Engineer: This site mixes acidic side chains, aromatic rings and polar backbone groups, and a binder has to make up for the water it strips from any charged or polar group it covers. The target is a CdiI immunity protein domain-containing protein from Oceanospirillales, possibly just one domain of it: MEWFERLADKYNLFACEQDMGITNANGDRLDEYIDIFLNHQAEDKWEWEELADLVFESANEIMLDGELSIEQTERIKLIVLEHKDKYPNQFKYWINFSNETDYPIKKLVKLGIVK

The starting design is a 94-residue minibinder: MRNRERIVSAVRAIIRRLAGVMAPFRDDPRFVEYLAVLEEEEDNDGIDAREFAREAREYVEELEDNSDGFDPFEVKRALKPILVLIAVLEKALQ

Here is the predicted structure of the unmutated complex.
């Protein structure tokens, strides 16, 4: 069974070989997705990268039409701060992705990296 | 997990994302009507999923055709996940 199929079965996600995090993003599940990221014991760095995308895309969905809670903001900042060295390409992606667009989550990622 | 549950879940995910992408078009009567249809379909336990998949692809085309005022990269990023979900739904219907 492929890694994305295992994640999909375990966490009730749509199985997608590419763009799994973006495709499954859902602001209503953000707290759940943060918990998954923090508690998942990944065997493969690709799992961590997609779970990170899942969190960031879901947070971005909320921030486009509203605001994250204080708790959600703090938990995402801690995720970035504690994990930036494990996923350097992913954090560079989110920082650089929106050079020509106004994506609110980009601001939170930069704050986590600075600390 | 039952295939019917996968179909219902995919339909709901597609509706949610379409409604989100359509929100900037609140002043366009076409998109106001599309949002009303999607709201009714969300509550419809007897939805025809095959018809819905076809309808959803048409909504994506309408959104693309009306995207001139938006960053093309943002448009692609917003619509690609919907197309992936429609493909997931279509595969589940085979």
């Amino acid at each position: 069974m492929e890694w994305f199929e295992r994640l999909a079965d375990k966490y009730n996600l749509f199985a997608c070989e590419q763009d799994m995090g973006i495709t499954n993003a859902n602001g209503d599940r953000l707290d759940e997705y943060i918990d998954i990221f923090l508690n998942h014991q990944a065997e493969d760095k690709w799992e961590w990268e997609e779970l990170a995308d899942l969190v960031f895309e879901s947070a971005n969905e909320i921030m486009l039409d509203g605001e994250l809670s204080i708790e959600q903001t703090e938990r995402i900042k801690l995720i970035v701060l504690e994990h930036k060295d494990k996923y350097p390409n992913q954090f560079k992606y989110w920082i650089n992705f929106s050079n020509e667009t106004d994506y609110p989550i980009k601001k939170l990622v930069k704050l986590g990296i600075v600390k | 997990m039952r295939n019917r549950e996968r179909i219902v879940s995919a339909v709901r995910a597609i509706i949610r994302r379409l409604a989100g992408v359509m929100a900037p078009f609140r002043d366009d009567p076409r998109f106001v009507e599309y949002l009303a249809v999607l709201e009714e379909e969300e509550d419809n336990d007897g939805i025809d999923a095959r018809e819905f998949a076809r309808e959803a692809r048409e909504y994506v085309e309408e959104l693309e055709d009306n995207s001139d005022g938006f960053d093309p990269f943002e448009v692609k990023r917003a619509l690609k996940p919907i197309l992936v979900l429609i493909a997931v739904l279509e595969k589940a219907l085979q």

Analyst: Every structure and binding outcome here comes from computation, with no measurement behind it. Each round changes the binder and is compared with the running best, initially the starting design.

Engineer: What does R16→Y do, in helix 1?

Analyst: R16 forms a salt bridge with target E61, hydrogen bonds to the backbone of A25 and rests against N26. The substitution is predicted to be deleterious. The variant has no reliable bound arrangement, plausibly because tyrosine cannot replace the charge pair.

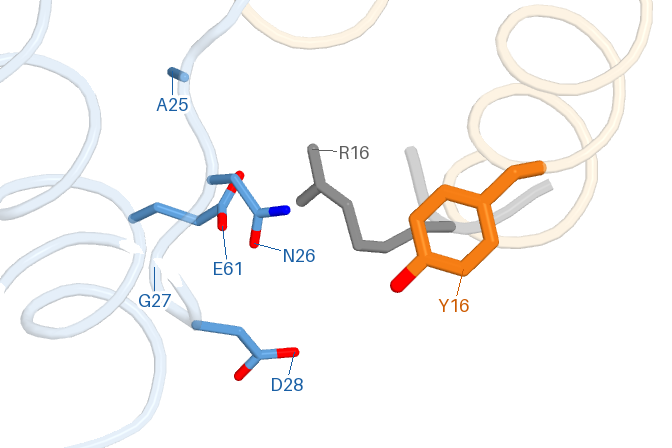
R16→Y is shown near target A25, N26 and E61, with the old side chain gray, the new one orange and target residues blue. Throughout, dashed lines are the polar contacts of just the one model drawn; a bond that most other predictions lack is treated as absent in the text.

Engineer: And R77→V, in helix 4?

Analyst: R77 pairs with target E57, hydrogen bonds to Y93 and lies against F97 and Y103. Valine is predicted to be deleterious, and the binder's placement becomes uncertain. A short, uncharged side chain probably cannot serve both the acid and the rings.

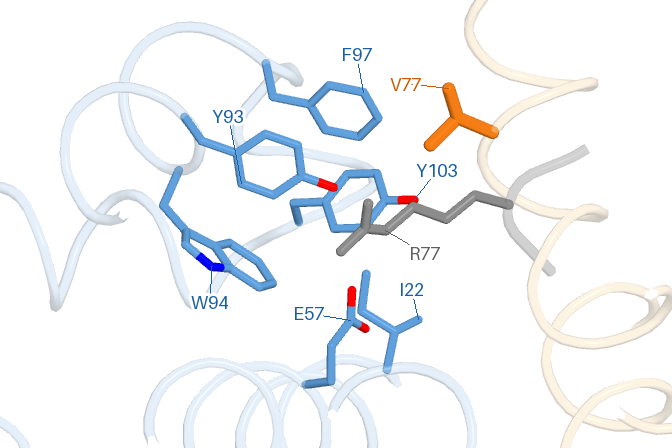
R77→V is shown among target E57, Y93, F97 and Y103.

Engineer: What about R17→L, in helix 1?

Analyst: R17 hydrogen bonds to the target backbone at I22, T23 and A25. The prediction is strongly deleterious, with no dependable docking. Leucine's side chain donates no hydrogen bonds, which likely leaves those backbone groups without a partner.

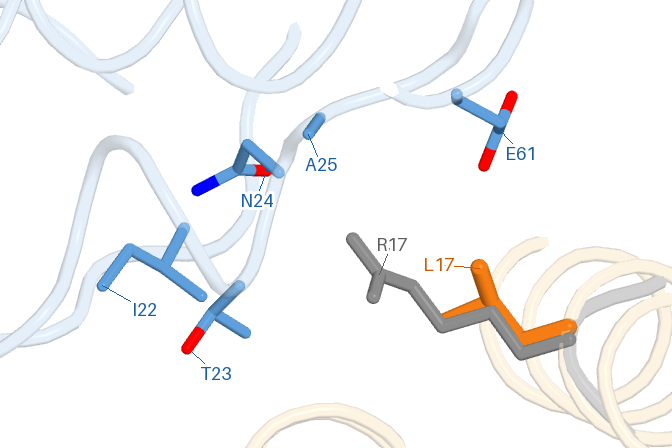
R17→L is overlaid on the earlier design's pose, near target I22, T23 and A25.

Engineer: How does L85→Y fare, in helix 4?

Analyst: L85 sits against target F14 and T23. Replacing it is predicted to be strongly deleterious. No trustworthy complex emerges, so I can only infer that tyrosine is too bulky or polar for this spot.

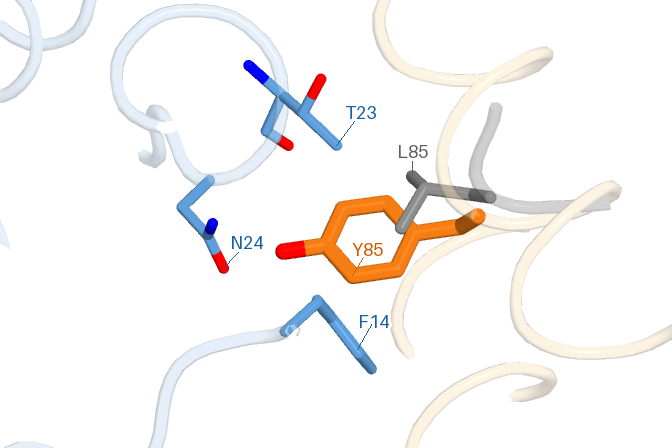
L85→Y is overlaid on the earlier design's pose, beside target F14 and T23.

Engineer: What happens with S9→E and V84→I together?

Analyst: S9, in helix 1, touches target F14, and V84, in helix 4, touches target T23. The pair is predicted to be beneficial and gives a new running best. E9 still meets F14, while I84 keeps T23 and also reaches target C16. The extra carbon may improve packing, but neither substitution is isolated.

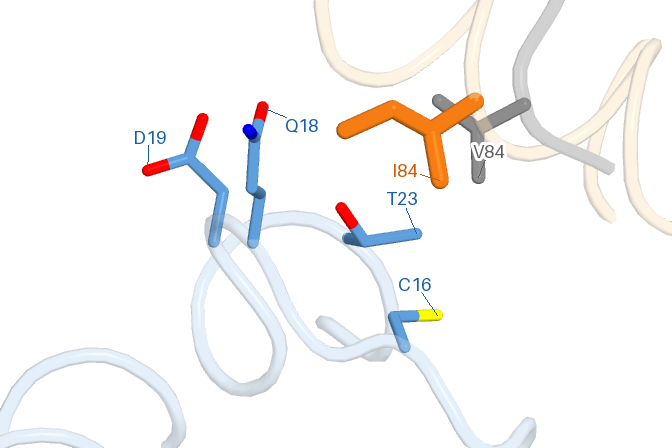
V84→I is shown with target C16 and T23.

Engineer: How does R16→Y behave on that background?

Analyst: R16 still engages target A25, N26 and E61, and now also leans on E61. Here tyrosine is predicted to be strongly deleterious. It only grazes E61, again suggesting that a ring is a poor replacement for arginine's charge and hydrogen bonding.

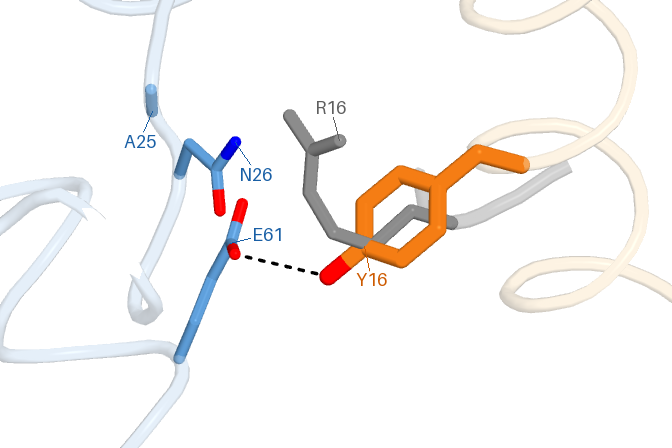
R16→Y is shown beside target A25, N26 and E61.

Engineer: What of R17→E with D71→Y?

Analyst: R17 now bonds to the backbone of target I22 and T23 and pairs with E57. Binder D71, in a loop, has no consistent target contact. Together the substitutions are predicted to be strongly deleterious, leaving the binding geometry unresolved. Repulsion between E17 and the target's acids is plausible, though Y71 may contribute.

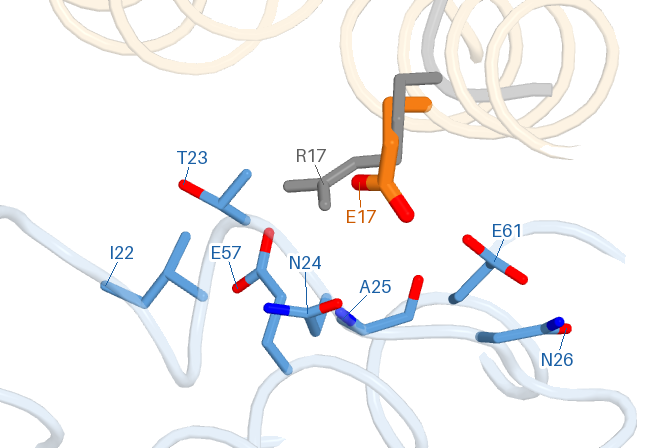
R17→E is overlaid on the earlier design's pose, near target I22, T23, E57 and E61.

Engineer: And P24→L, in helix 1?

Analyst: P24 makes no lasting contact with the target. Leucine is predicted to be beneficial and joins the running best. It makes no lasting contact either, so contacts don't explain the gain. Removing a proline might steady the helix.

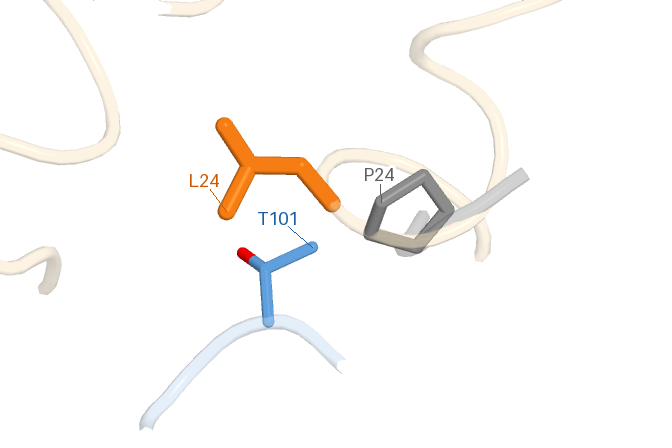
P24→L is shown with target T101.

Engineer: What does G20→K do, in the same helix?

Analyst: G20 has no regular partner on the target. The substitution is predicted to be about neutral, so glycine stays. K20 lies against target E61 and forms a salt bridge with D65, but the cost of desolvating and ordering a lysine may cancel that gain.

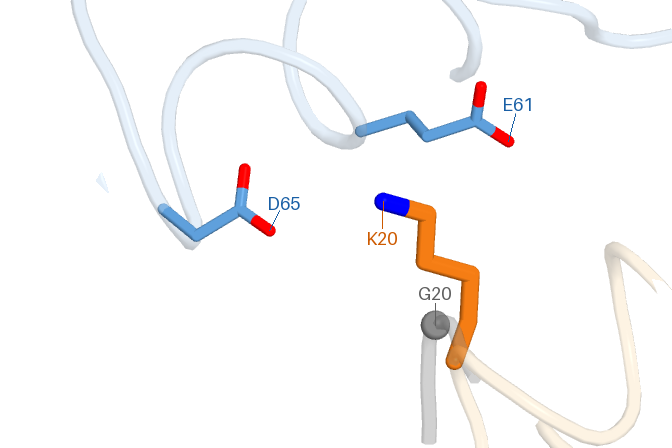
G20→K is shown beside target E61 and D65.

Engineer: And M22→R, also in helix 1?

Analyst: M22 has no stable target contact. Arginine is predicted to be beneficial and is carried forward. R22 pairs with target D65. Binder R17 gains packing against target E57 and a salt bridge with E61, and binder A23 meets target D102. Meanwhile R16 loses its bridge to E61 and its bond to target A25, and R17 its bond to target T23. The added charge probably suits this acidic edge, although the rearrangement may matter too.

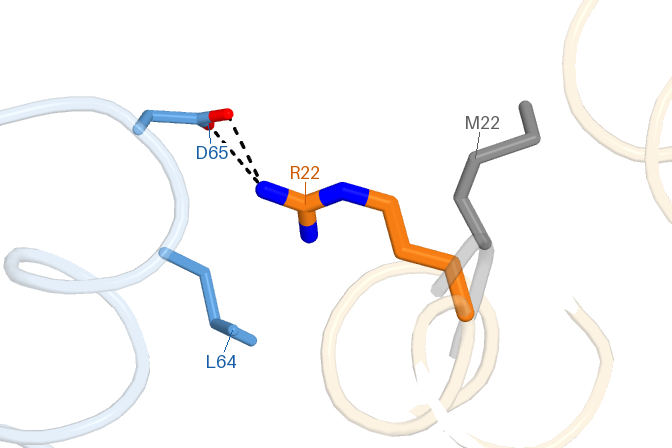
M22→R is shown near target L64 and D65.

Engineer: What about G20→K combined with F31→Y?

Analyst: G20 now just brushes target L64, and F31, in helix 2, has no steady partner on the target. This round is predicted to be deleterious. K20 again meets target E61 and D65, while Y31 gains nothing. R16 recovers its bridge to E61 as R17 loses its own. The binder's basic residues may be competing for the same acids, but an effect of Y31 cannot be excluded.

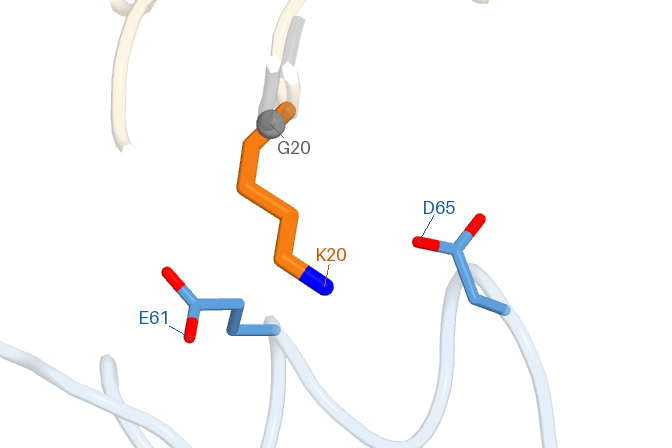
G20→K is shown near target E61 and D65, with the old binder overlaid on the new pose.

Engineer: How does L24→V turn out?

Analyst: L24 only skims target D102. The prediction for valine is deleterious. V24 skims target Y103, binder R26 loses its salt bridge with D102, and R17 loses the one with E61. Valine, like proline, favors helices less than leucine does, so local backbone shape could account for both results at this position.

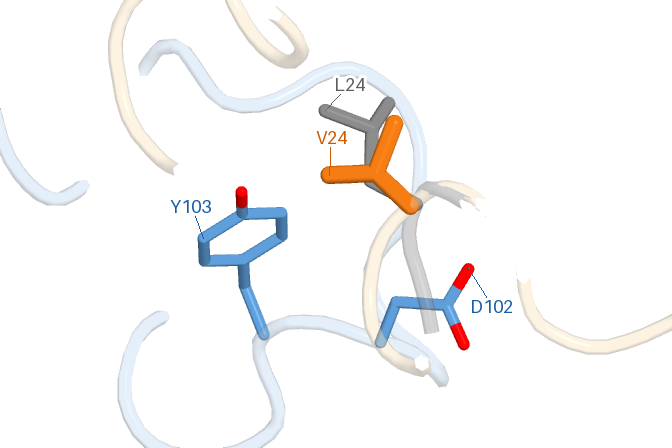
L24→V is shown with target D102 and Y103.

Engineer: What do R17→H and V88→I do together?

Analyst: R17 bonds to the backbone of target I22, lies against A25 and bridges both E57 and E61. V88, in helix 4, touches target F14. The combination is predicted to be deleterious. I88 keeps F14, while H17 touches target T23 and bonds to its backbone, pairing with neither acid. The lost salt bridges are a likely cause, though this round cannot separate the substitutions.

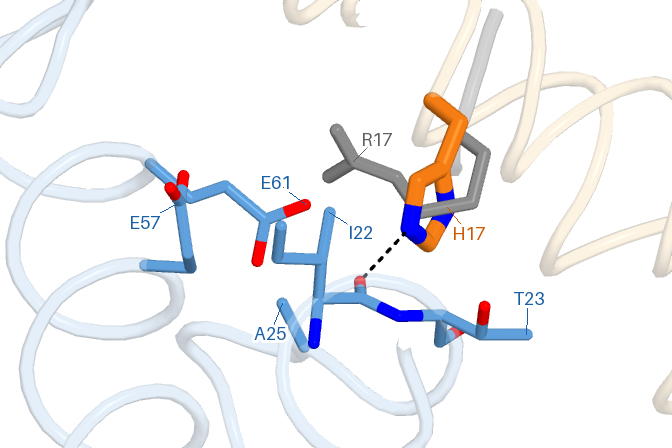
R17→H is shown among target I22, T23, E57 and E61.

Engineer: And R17→H with K80→R?

Analyst: R17 starts with those same contacts. K80, in helix 4, hydrogen bonds to target Q18 and pairs with D19. This pair is predicted to be strongly deleterious. H17 again settles on target T23, and R80 keeps D19 but loses Q18. Binder A23 and R26 also let go of target D102. Either substitution could contribute.

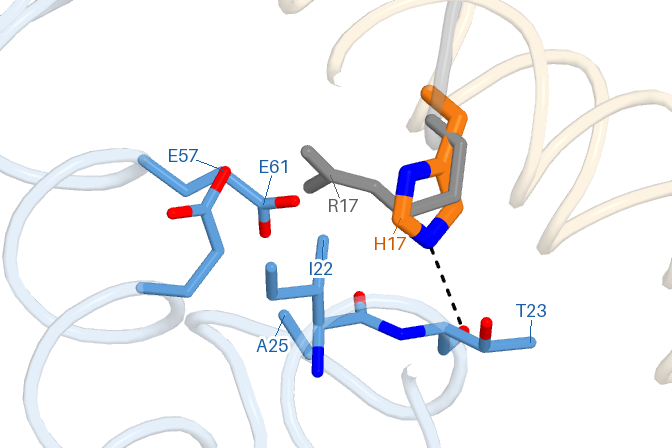
R17→H is shown near target T23, A25, E57 and E61.

Engineer: What does R17→H do alone?

Analyst: It replaces the same arginine, which holds target I22, A25, E57 and E61. Histidine by itself is predicted to be strongly deleterious. It makes only glancing contact with target I22, T23 and A25, probably being too short and too seldom charged to hold the acids. So K80→R is not needed for a large loss, and V88→I may have softened one, though it is never tried alone.

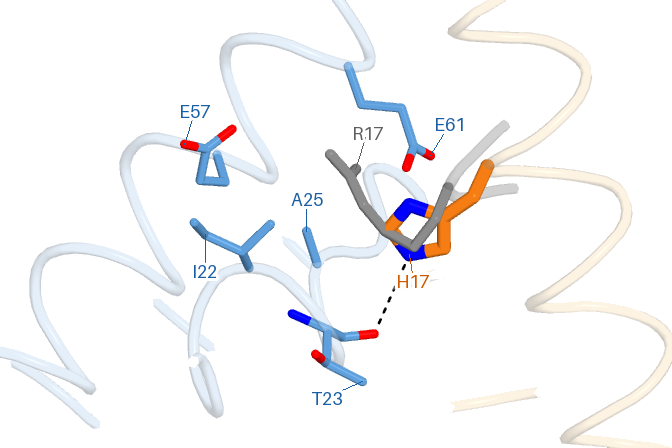
R17→H is shown with target I22, T23, A25, E57 and E61.

Engineer: What about G20→K with A23→I?

Analyst: G20 lightly touches target L64, and A23, in helix 1, rests on target D102. The predicted effect is strongly deleterious. K20 again engages target E61 and D65, while binder R22 loses D65 and I23 has no steady target contact. Competition for D65 and extra bulk at position 23 are both possible causes.

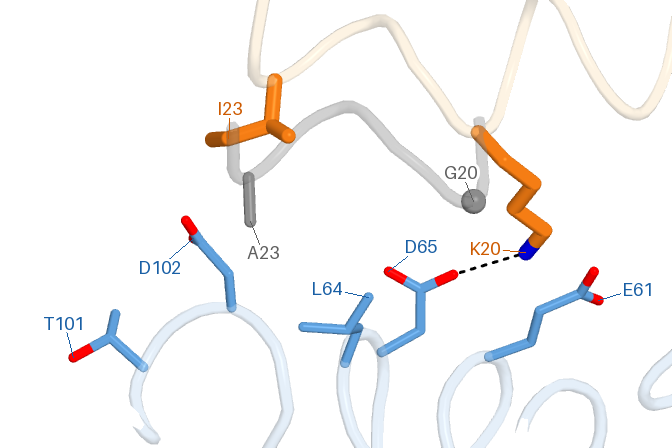
G20→K and A23→I are shown with target E61, L64, D65 and D102.

Engineer: Which design comes out best overall?

Analyst: The one carrying S9→E, M22→R, P24→L and V84→I, which is predicted to bind far better than the start and has a confidently modelled interface: MRNRERIVEAVRAIIRRLAGVRALFRDDPRFVEYLAVLEEEEDNDGIDAREFAREAREYVEELEDNSDGFDPFEVKRALKPILILIAVLEKALQ

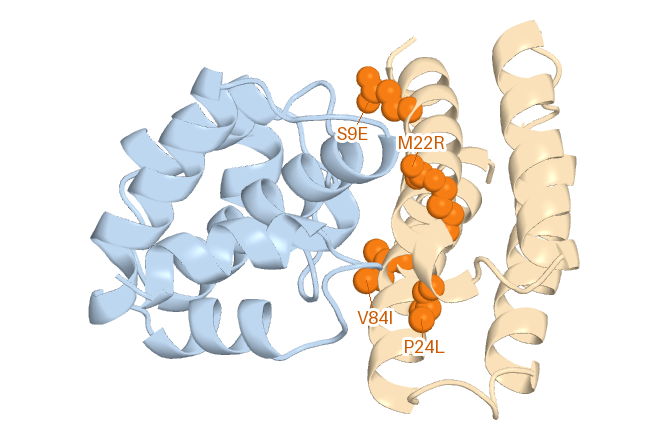
The whole final complex is shown with the target pale blue, the binder pale orange and the side chains that differ from the start as orange spheres.

Engineer: So what does this target want from a binder?

Analyst: The predictions favor long, positively charged side chains that also donate hydrogen bonds. In helix 1, R17 holds target E57, E61 and the I22 backbone, R16 engages target N26 and E61, and R22 pairs with target D65. In the following loop, R26 reaches target D102. In helix 4, R77 links target E57 with the aromatic Y93, F97 and Y103, and K80 serves target Q18 and D19.

They also favor small to medium nonpolar side chains around target F14 and T23, supplied by binder A10, A13, P81, L85 and V88. Leucine is preferred to proline or valine at binder position 24, despite hardly touching the target.

They argue against the replacements tried for R16, R17 and R77, and against tyrosine at position 85. Nor is every added positive charge rewarded: lysine at binder position 20 forms a salt bridge each time, yet no design carrying it is predicted to improve on the running best.